# An antibody Fv against a DUF503 protein

At the end of one helix in our target sits a tyrosine, and several loops of our starting antibody reach toward it. The target is a DUF503 domain-containing protein from Bacillota, possibly just one domain of it, and the binder is an Fv made of VH and VL. Every structure and binding outcome we will look at is computed rather than measured.

Here is the target: MFIYLLEVELLLEDCYSLKDKRRIIRSILDYARNQLKISSCEISNHDTYNLTRLGFVTISNQRNLAKDMLEQWLERIISYYPVQLQHYIIEER

And here is the starting Fv: VH: QVQLVQSGAEVKKPGASVKLSCKASGYDFSDDYINWVRQAPGQGLEWIGRILPGIGYASYAQKFQGRATLTADESTSTAYMELSSLRSEDTAVYFCARSPIFPFLPDSGYWGQGTLVTVSS VL: DIQMTQSPSSLSASVGDRVTITCRASQSVSSYLNWYQQKPGKAPKLLIYAASSLESGVPSRFSGSGSGTDFTLTISSLQPEDFATYYCQQSSSKPTTFGQGTKVEIK

This is the structural model for those sequences.
Amino acid sequence: MFIYLLEVELLLEDCYSLKDKRRIIRSILDYARNQLKISSCEISNHDTYNLTRLGFVTISNQRNLAKDMLEQWLERIISYYPVQLQHYIIEER
Amino acid sequence: QVQLVQSGAEVKKPGASVKLSCKASGYDFSDDYINWVRQAPGQGLEWIGRILPGIGYASYAQKFQGRATLTADESTSTAYMELSSLRSEDTAVYFCARSPIFPFLPDSGYWGQGTLVTVSS
Amino acid sequence: DIQMTQSPSSLSASVGDRVTITCRASQSVSSYLNWYQQKPGKAPKLLIYAASSLESGVPSRFSGSGSGTDFTLTISSLQPEDFATYYCQQSSSKPTTFGQGTKVEIK
């Protein structure tokens, strides 16, 4: 059994309001929950207009599947959403 | 119902610029991406870039960086794509397509009818 | 950029045939893979998103499968309106990229 954690810090490009930030973050978190079936949350920076830190956790009986899913999810986040990656960690637990 | 209606065909000479429009209706224009995709005669589909009208954020395929400019006018619900320094290989049908930023909607399910741009000397 | 390679480039088939089209990515795209149908002079029409999810209003004879690098579009019983060109598209990485297309023609 393999458990992987992704923590990512994102700068939201050209974001001028908490409303716009919340929409983008809700989209990211809900996609993870509903399409990828993984646990997700905003970890910190809830009240900052253009910065967020997000967490994602998944489990698999195949190490490479869990890791690869989170790596591909990170690539999709930074490719699809109006965000700039500041920092990330992918860890096996 | 979602509709994307594009401007009419254009004929241009090499070196000129073209500005195409895509008028959206049936949804909140500010909330979702408008993508631009082109198709040269007899060829496949090529993504140019996309814009999120609500925040004005545009991103581009590297091939088009510096030549393509995406803008949006929220008051008219219209997205624009300008392509400069046209060459004969830019002859194509140019499509706009909506893709949701909000979850639970499919990618690029709504497309405009396409605009033919012909570049010839 | 992620290259998407479709097979075959074209095929001839009869009404009622089972048709299978494959799409291979140059690197993993997870399940971020769409299928489109395009008829001459028309915009592409989305059939399948997220590798296997059927778009609303699309007939159940269309199905998608696969993940990672290898994907399949299947038409279980070809109908006259299904003669068209089909494209896969990855949406994992920017720029989003399309396969070169598969033309399905009447035999």

Numbering runs sequentially along each chain, not by an antibody scheme. Binder residues carry VH or VL, and all others, including that tyrosine, Tyr80, belong to the target. We compare each variant with the reference, the best design up to that point.

## Around Tyr80 and the helical face

We begin in CDR-H3 with VH p.Ser99Thr and VH p.Phe102Leu. The serine only grazes Tyr80, and the phenylalanine brushes Arg26 and Ser27. As far as predicted binding goes, the pair is detrimental. No reliable bound arrangement emerges, and such light contacts hardly explain why. We keep the starting design.

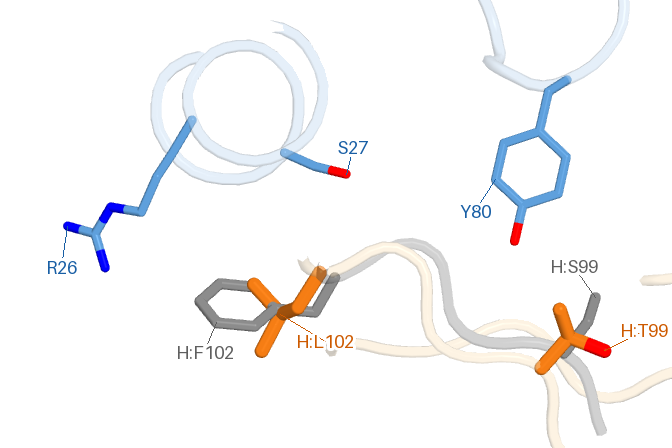
VH p.Phe102Leu and VH p.Ser99Thr near Arg26, Ser27 and Tyr80, with old side chains gray, new ones orange and target residues blue. These views use one predicted model apiece and draw its polar contacts as dashes; the text follows the consensus of the predictions, so the two can differ.

Now take VH p.Arg50Phe with VL p.Ser93Gly. The arginine, in CDR-H2, rests on Tyr80 and hydrogen-bonds to the backbone of Ser79 and Tyr80, while the CDR-L3 serine bonds to Glu75. When binding is modelled, the pair neither helps nor hurts. The antibody shifts: the phenylalanine still lies against Tyr80, and the glycine's backbone bonds to it, but VH Tyr33, VH Tyr57 and VH Pro100 lose contacts. Gains and losses may simply cancel, and the reference stays.

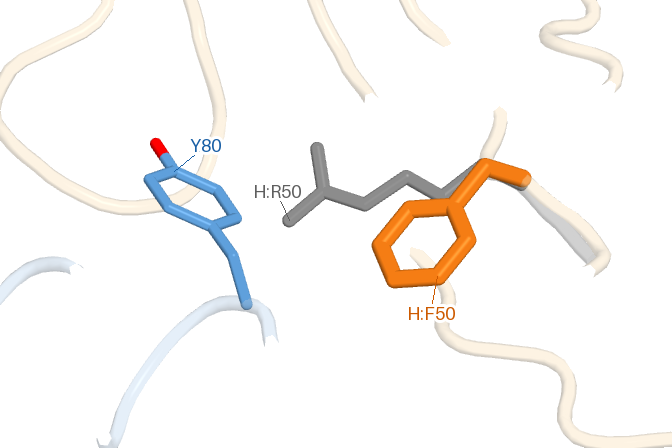
VH p.Arg50Phe beside Tyr80, with the old binder superposed on the new pose.

VH p.Phe104His alters a CDR-H3 ring that leans on Asn34. According to the prediction, this variant binds no differently from the reference. The histidine finds no lasting partner, and VH Pro103 leaves Ser27, so the Asn34 contact seems to be worth little. We leave the change behind.

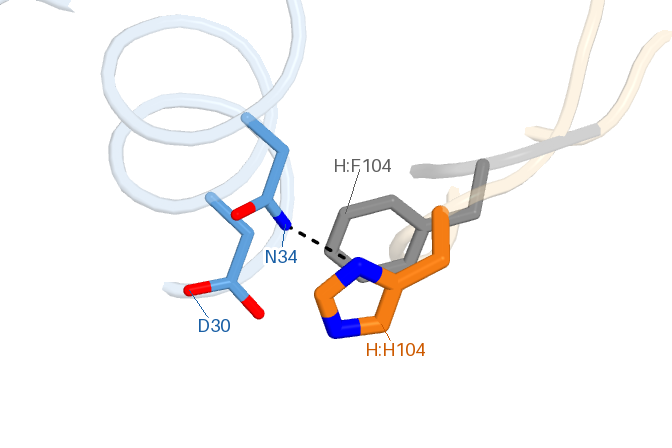
VH p.Phe104His near Asp30 and Asn34.

VH p.Phe104Met replaces the same ring, alongside VH p.Leu52Ala at a CDR-H2 leucine that just reaches Pro82. Swapped into the reference, these changes impair predicted binding, and we drop them. The model cannot place the antibody with confidence. Since histidine is tolerated at VH 104, losing the leucine may matter, but methionine's flexibility could too.

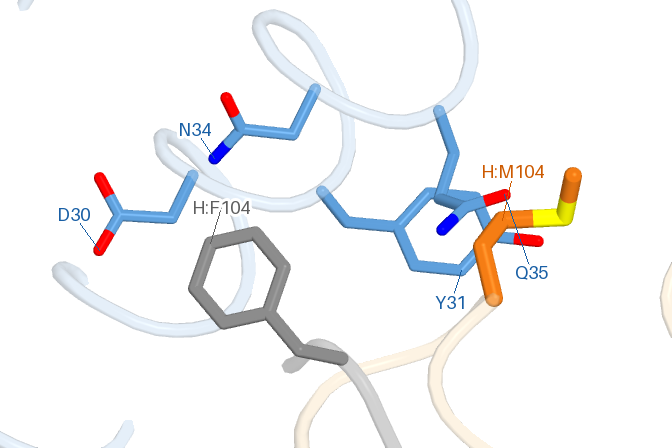
VH p.Phe104Met near Asp30, Tyr31, Asn34 and Gln35, with the variant superposed on the earlier pose.

VL p.Ser93Thr adds a methyl group to the serine that bonds to Glu75. For computed binding, the change is detrimental, and the serine stays. The bound pose becomes uncertain. Glycine passes here, admittedly with a second change, so I suspect the branched side chain is more troublesome than any lost hydrogen bond.

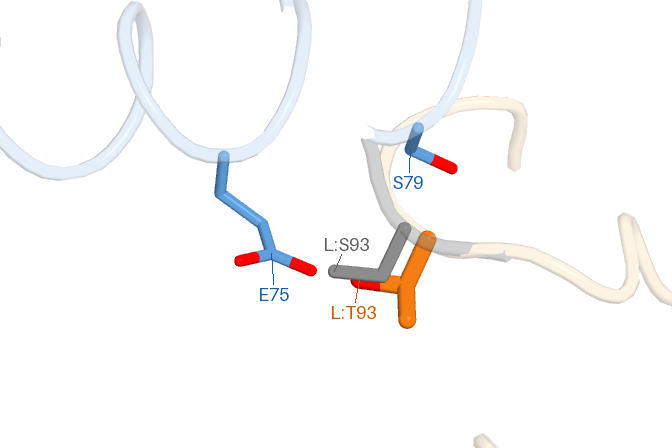
VL p.Ser93Thr beside Glu75 and Ser79.

## The Glu13 loop and the Arg23 helix

Next come VH p.Tyr57Arg and VH p.Phe102Tyr. The CDR-H2 tyrosine bonds to Glu13 and lies against Glu13 and Pro82; the phenylalanine, remember, brushes Arg26 and Ser27. Modelling this pair, we find that it helps binding, and it becomes the reference.

VH Arg57 keeps that packing and forms salt bridges with Glu13 and Asp14. VH Tyr102 settles against Arg26, Ser27 and Asp30, hydrogen-bonding to the aspartate. Nearby, VH Phe104 gains Tyr31, and VH Ile55 trades Pro82 for Asp14. A positive charge suits an acidic loop, and a hydroxyl suits a polar helix face, but we cannot divide the credit.

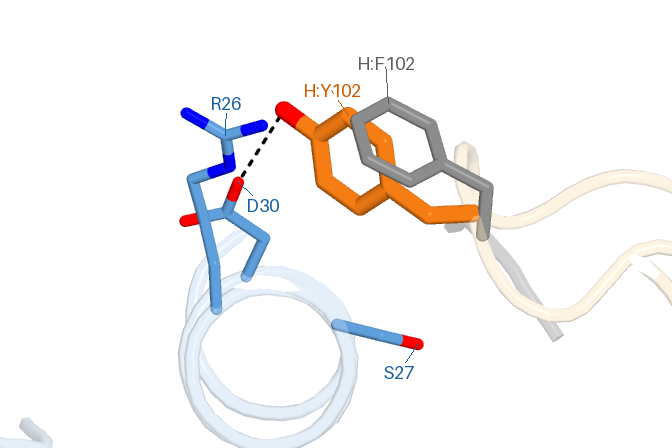
VH p.Phe102Tyr against Arg26, Ser27 and Asp30.

VH p.Tyr102Ser shortens that tyrosine, while VH p.Asp31Gly removes a CDR-H1 side chain that forms a salt bridge with Arg23. The prediction has this variant binding worse than the reference, so we set it aside. The glycine hardly reaches Arg23, and the serine only skims Ser27. VH Asp28 takes up a salt bridge with Arg23, but that apparently cannot make up for what the two small residues give away.

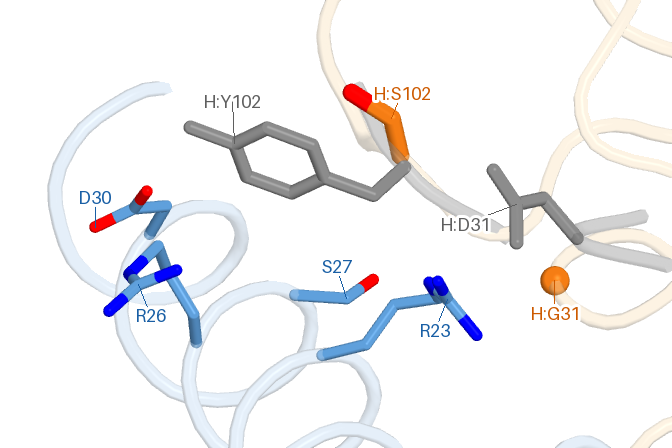
VH p.Tyr102Ser and VH p.Asp31Gly near Arg23, Arg26, Ser27 and Asp30.

## Both sides of the site: Asp30, Arg76 and Tyr80

VH p.Tyr102Ile again replaces the ring on Arg26, Ser27 and Asp30. With it comes VL p.Ser91Pro, at a CDR-L3 serine that bonds to Arg76 through both backbone and side chain. Together they severely impair predicted binding, and neither is kept. No trustworthy complex results. Isoleucine has no hydroxyl for Asp30, and proline both removes a hydroxyl and constrains its loop; either could be responsible.

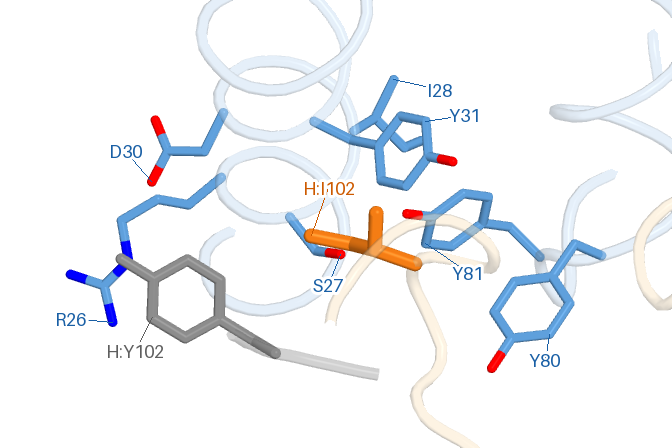
VH p.Tyr102Ile near Arg26, Ser27, Asp30 and neighbouring target residues, with the variant superposed on the earlier pose.

Consider VH p.Tyr33Phe with VL p.Ser28Asp. The CDR-H1 tyrosine packs against Tyr80 and bonds to its backbone, and the CDR-L1 serine bonds to Gln72. As far as modelled binding goes, this is strongly detrimental, and the reference stands. We get no dependable pose. The missing tyrosine hydroxyl is a plausible cause, though the new negative charge may contribute.

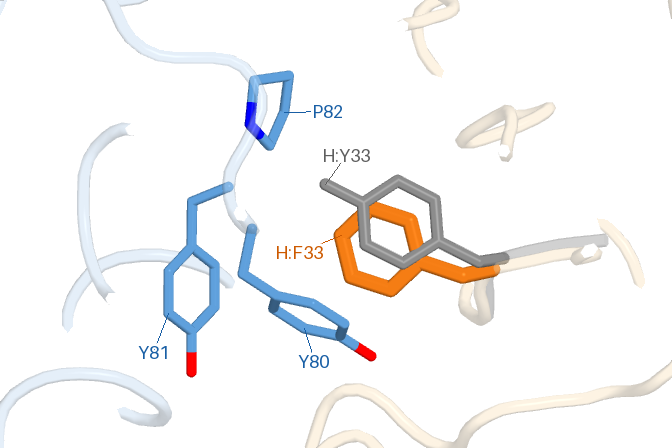
VH p.Tyr33Phe beside Tyr80, Tyr81 and Pro82.

VL p.Tyr32Arg changes the CDR-L1 ring that lies against Tyr31 and Arg76. Evaluated computationally, it hurts binding badly and is discarded. The antibody has no convincing placement. We have traded a flat aromatic surface for a flexible positive charge, which Arg76 probably repels.

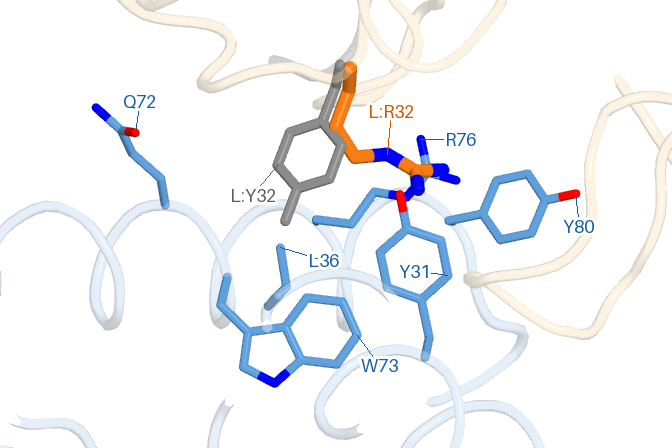
VL p.Tyr32Arg near Tyr31, Gln72, Trp73 and Arg76, with the variant superposed on the earlier pose.

VL p.Tyr32Ile replaces that same ring, together with VH p.Ile101Asn, at a CDR-H3 residue that packs against Tyr81 and bonds through its backbone to Ser27. This variant is predicted to bind far worse than the reference, and we pass it over. Again the pose is unresolved. Isoleucine may be too short to stand in for the ring, and asparagine too polar for Tyr81, but the two effects are entangled.

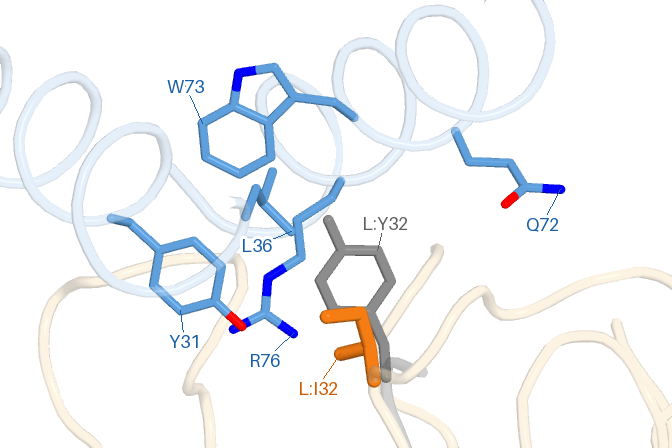
VL p.Tyr32Ile near Tyr31, Gln72, Trp73 and Arg76, with the variant superposed on the earlier pose.

## CDR-H3 and the aromatic patch

VH p.Ser108Phe sits late in CDR-H3, where the serine has no stable contact with the target. Swapped into the reference, it greatly boosts predicted binding, and we carry it forward.

The phenylalanine has no stable target contact either. Elsewhere, VH Ser99 now bonds to Tyr80, VH Phe104 reaches Tyr81 and VH Ile55 meets Asp20, while VL Ser28, VL Ser91 and VL Lys94 each give up a contact. Perhaps the ring supports CDR-H3 in a more suitable shape, but direct contacts do not explain this gain.

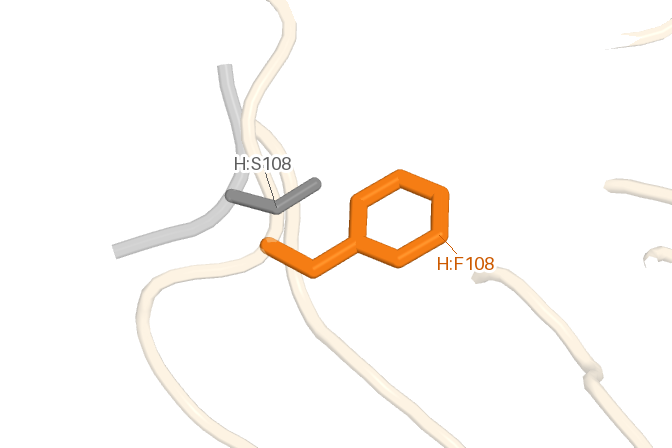
VH p.Ser108Phe, with no target residue near enough to be drawn.

VH p.Ser99Glu and VH p.Phe104Trp act on this rearranged region. The serine bonds to Tyr80, and the phenylalanine now nestles among Tyr31, Trp73, Tyr80 and Tyr81. For predicted binding, the pair is highly detrimental, so both old residues remain. No credible complex appears. Both replacements are larger and may crowd the patch, and glutamate also brings a charge into it.

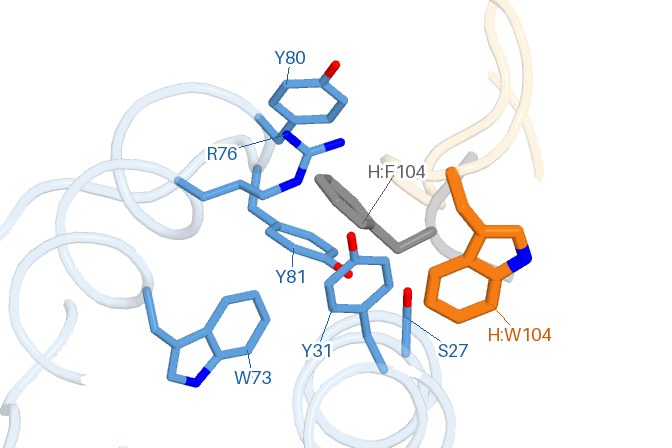
VH p.Phe104Trp among Ser27, Tyr31, Trp73, Arg76, Tyr80 and Tyr81.

Then we have VH p.Pro100Met with VL p.Tyr32Trp. The CDR-H3 proline's backbone bonds to Tyr80; the tyrosine bonds to Tyr31 and rests on Arg76. In the modelled complex, the pair helps binding and becomes our reference.

Methionine preserves the backbone bond. Tryptophan keeps the tyrosine's contacts and extends over Gln72 and Trp73, while VH Pro106 comes against Arg76. A broader ring is an attractive explanation, consistent with how arginine and isoleucine fare here, although the methionine may share the credit.

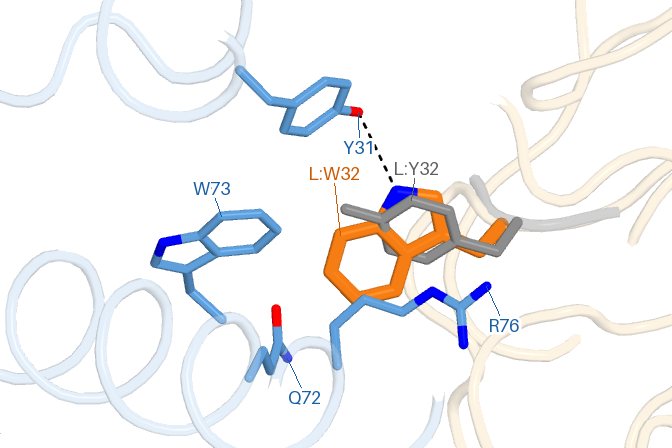
VL p.Tyr32Trp against Tyr31, Gln72, Trp73 and Arg76.

VH p.Ile101Arg replaces a residue now packed against Ile24 and Tyr81, its backbone still bonded to Ser27. According to the prediction, the variant binds much worse than the reference, and we keep isoleucine. The model finds no secure pose. As with asparagine, a polar group probably fits this hydrophobic spot poorly, and nearby Arg23 may repel the charge.

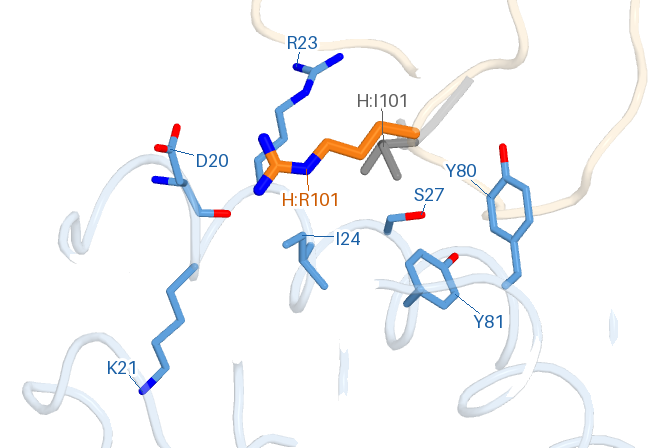
VH p.Ile101Arg near Arg23, Ile24, Ser27 and Tyr81, with the variant superposed on the earlier pose.

VH p.Phe104Leu takes away the ring lying among Tyr31, Arg76, Tyr80 and Tyr81. Placed in the reference, it leaves predicted binding essentially unaltered and is not adopted. Leucine keeps the tyrosine contacts and touches Trp73 instead of Arg76, while VL Ser91 loses its backbone bond to Arg76. Aromaticity seems optional here.

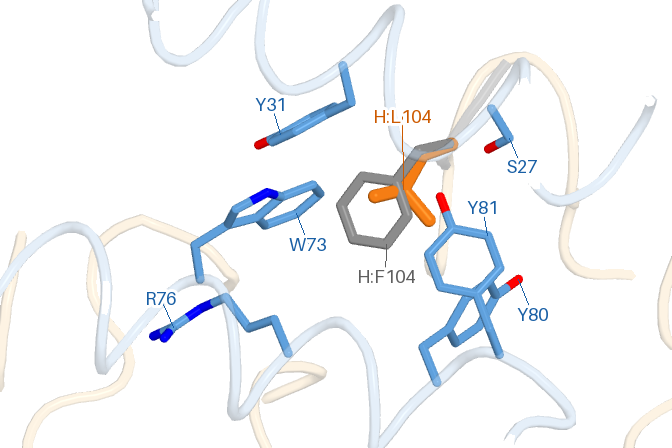
VH p.Phe104Leu among Ser27, Tyr31, Trp73, Arg76, Tyr80 and Tyr81.

## The edge at Ser79

VL p.Lys94Glu reverses the charge of a CDR-L3 residue resting on Ser79. As far as expected binding goes, it is detrimental, and lysine stays. Glutamate scarcely reaches Ser79, VL Trp32 loses its bond to Tyr31 and its packing on Trp73, and VH Pro106 leaves Arg76, though VH Leu52 gains Pro82. The shorter, acidic side chain may unsettle the light chain's seating.

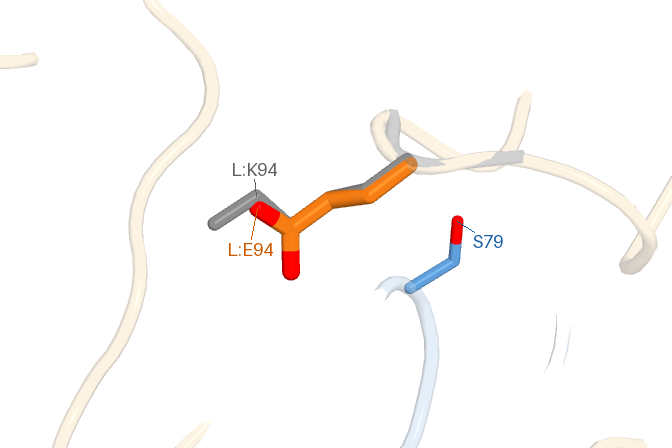
VL p.Lys94Glu beside Ser79.

## The whole interface

The best design overall carries VH p.Tyr57Arg, VH p.Pro100Met, VH p.Phe102Tyr, VH p.Ser108Phe and VL p.Tyr32Trp. It is predicted to bind far better than the start, with a confidently modelled interface.

Its sequence is: VH: QVQLVQSGAEVKKPGASVKLSCKASGYDFSDDYINWVRQAPGQGLEWIGRILPGIGRASYAQKFQGRATLTADESTSTAYMELSSLRSEDTAVYFCARSMIYPFLPDFGYWGQGTLVTVSS VL: DIQMTQSPSSLSASVGDRVTITCRASQSVSSWLNWYQQKPGKAPKLLIYAASSLESGVPSRFSGSGSGTDFTLTISSLQPEDFATYYCQQSSSKPTTFGQGTKVEIK

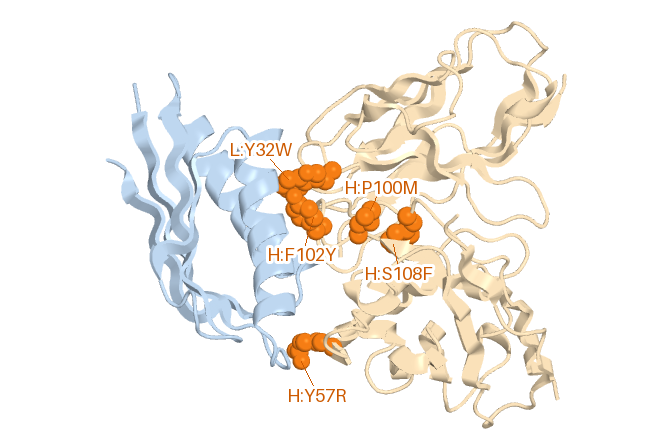
The final complex, with the target pale blue, the binder pale orange and side chains that differ from the start as orange spheres.

So what does this target want? The predictions favor surrounding Tyr80 with packing and hydrogen bonds, supplied by VH Tyr33, a small VH Ser99 and the backbone at VH 100; VH Arg50 joins in but appears replaceable. They favor hydrophobic isoleucine at VH 101 against Ile24 and Tyr81, phenylalanine or leucine at VH 104, and a broad aromatic ring at VL 32 beside Arg76. Phenylalanine at VH 108 is strongly favored, apparently for indirect reasons.

Around that core, they favor complementary polar groups: VH Arg57 for Glu13 and Asp14, VH Asp31 and VH Asp32 for Arg23, and VH Tyr102 for Arg26 and Asp30. Much of this evidence comes from paired changes, so hold the individual assignments loosely.

The clearest things to avoid, on these predictions, are arginine at VH 101 or VL 32, threonine at VL 93 and glutamate at VL 94. More tentatively, avoid enlarging VH 99, giving up the ring at VH 102, or removing the hydroxyl that VH Tyr33 offers to Tyr80.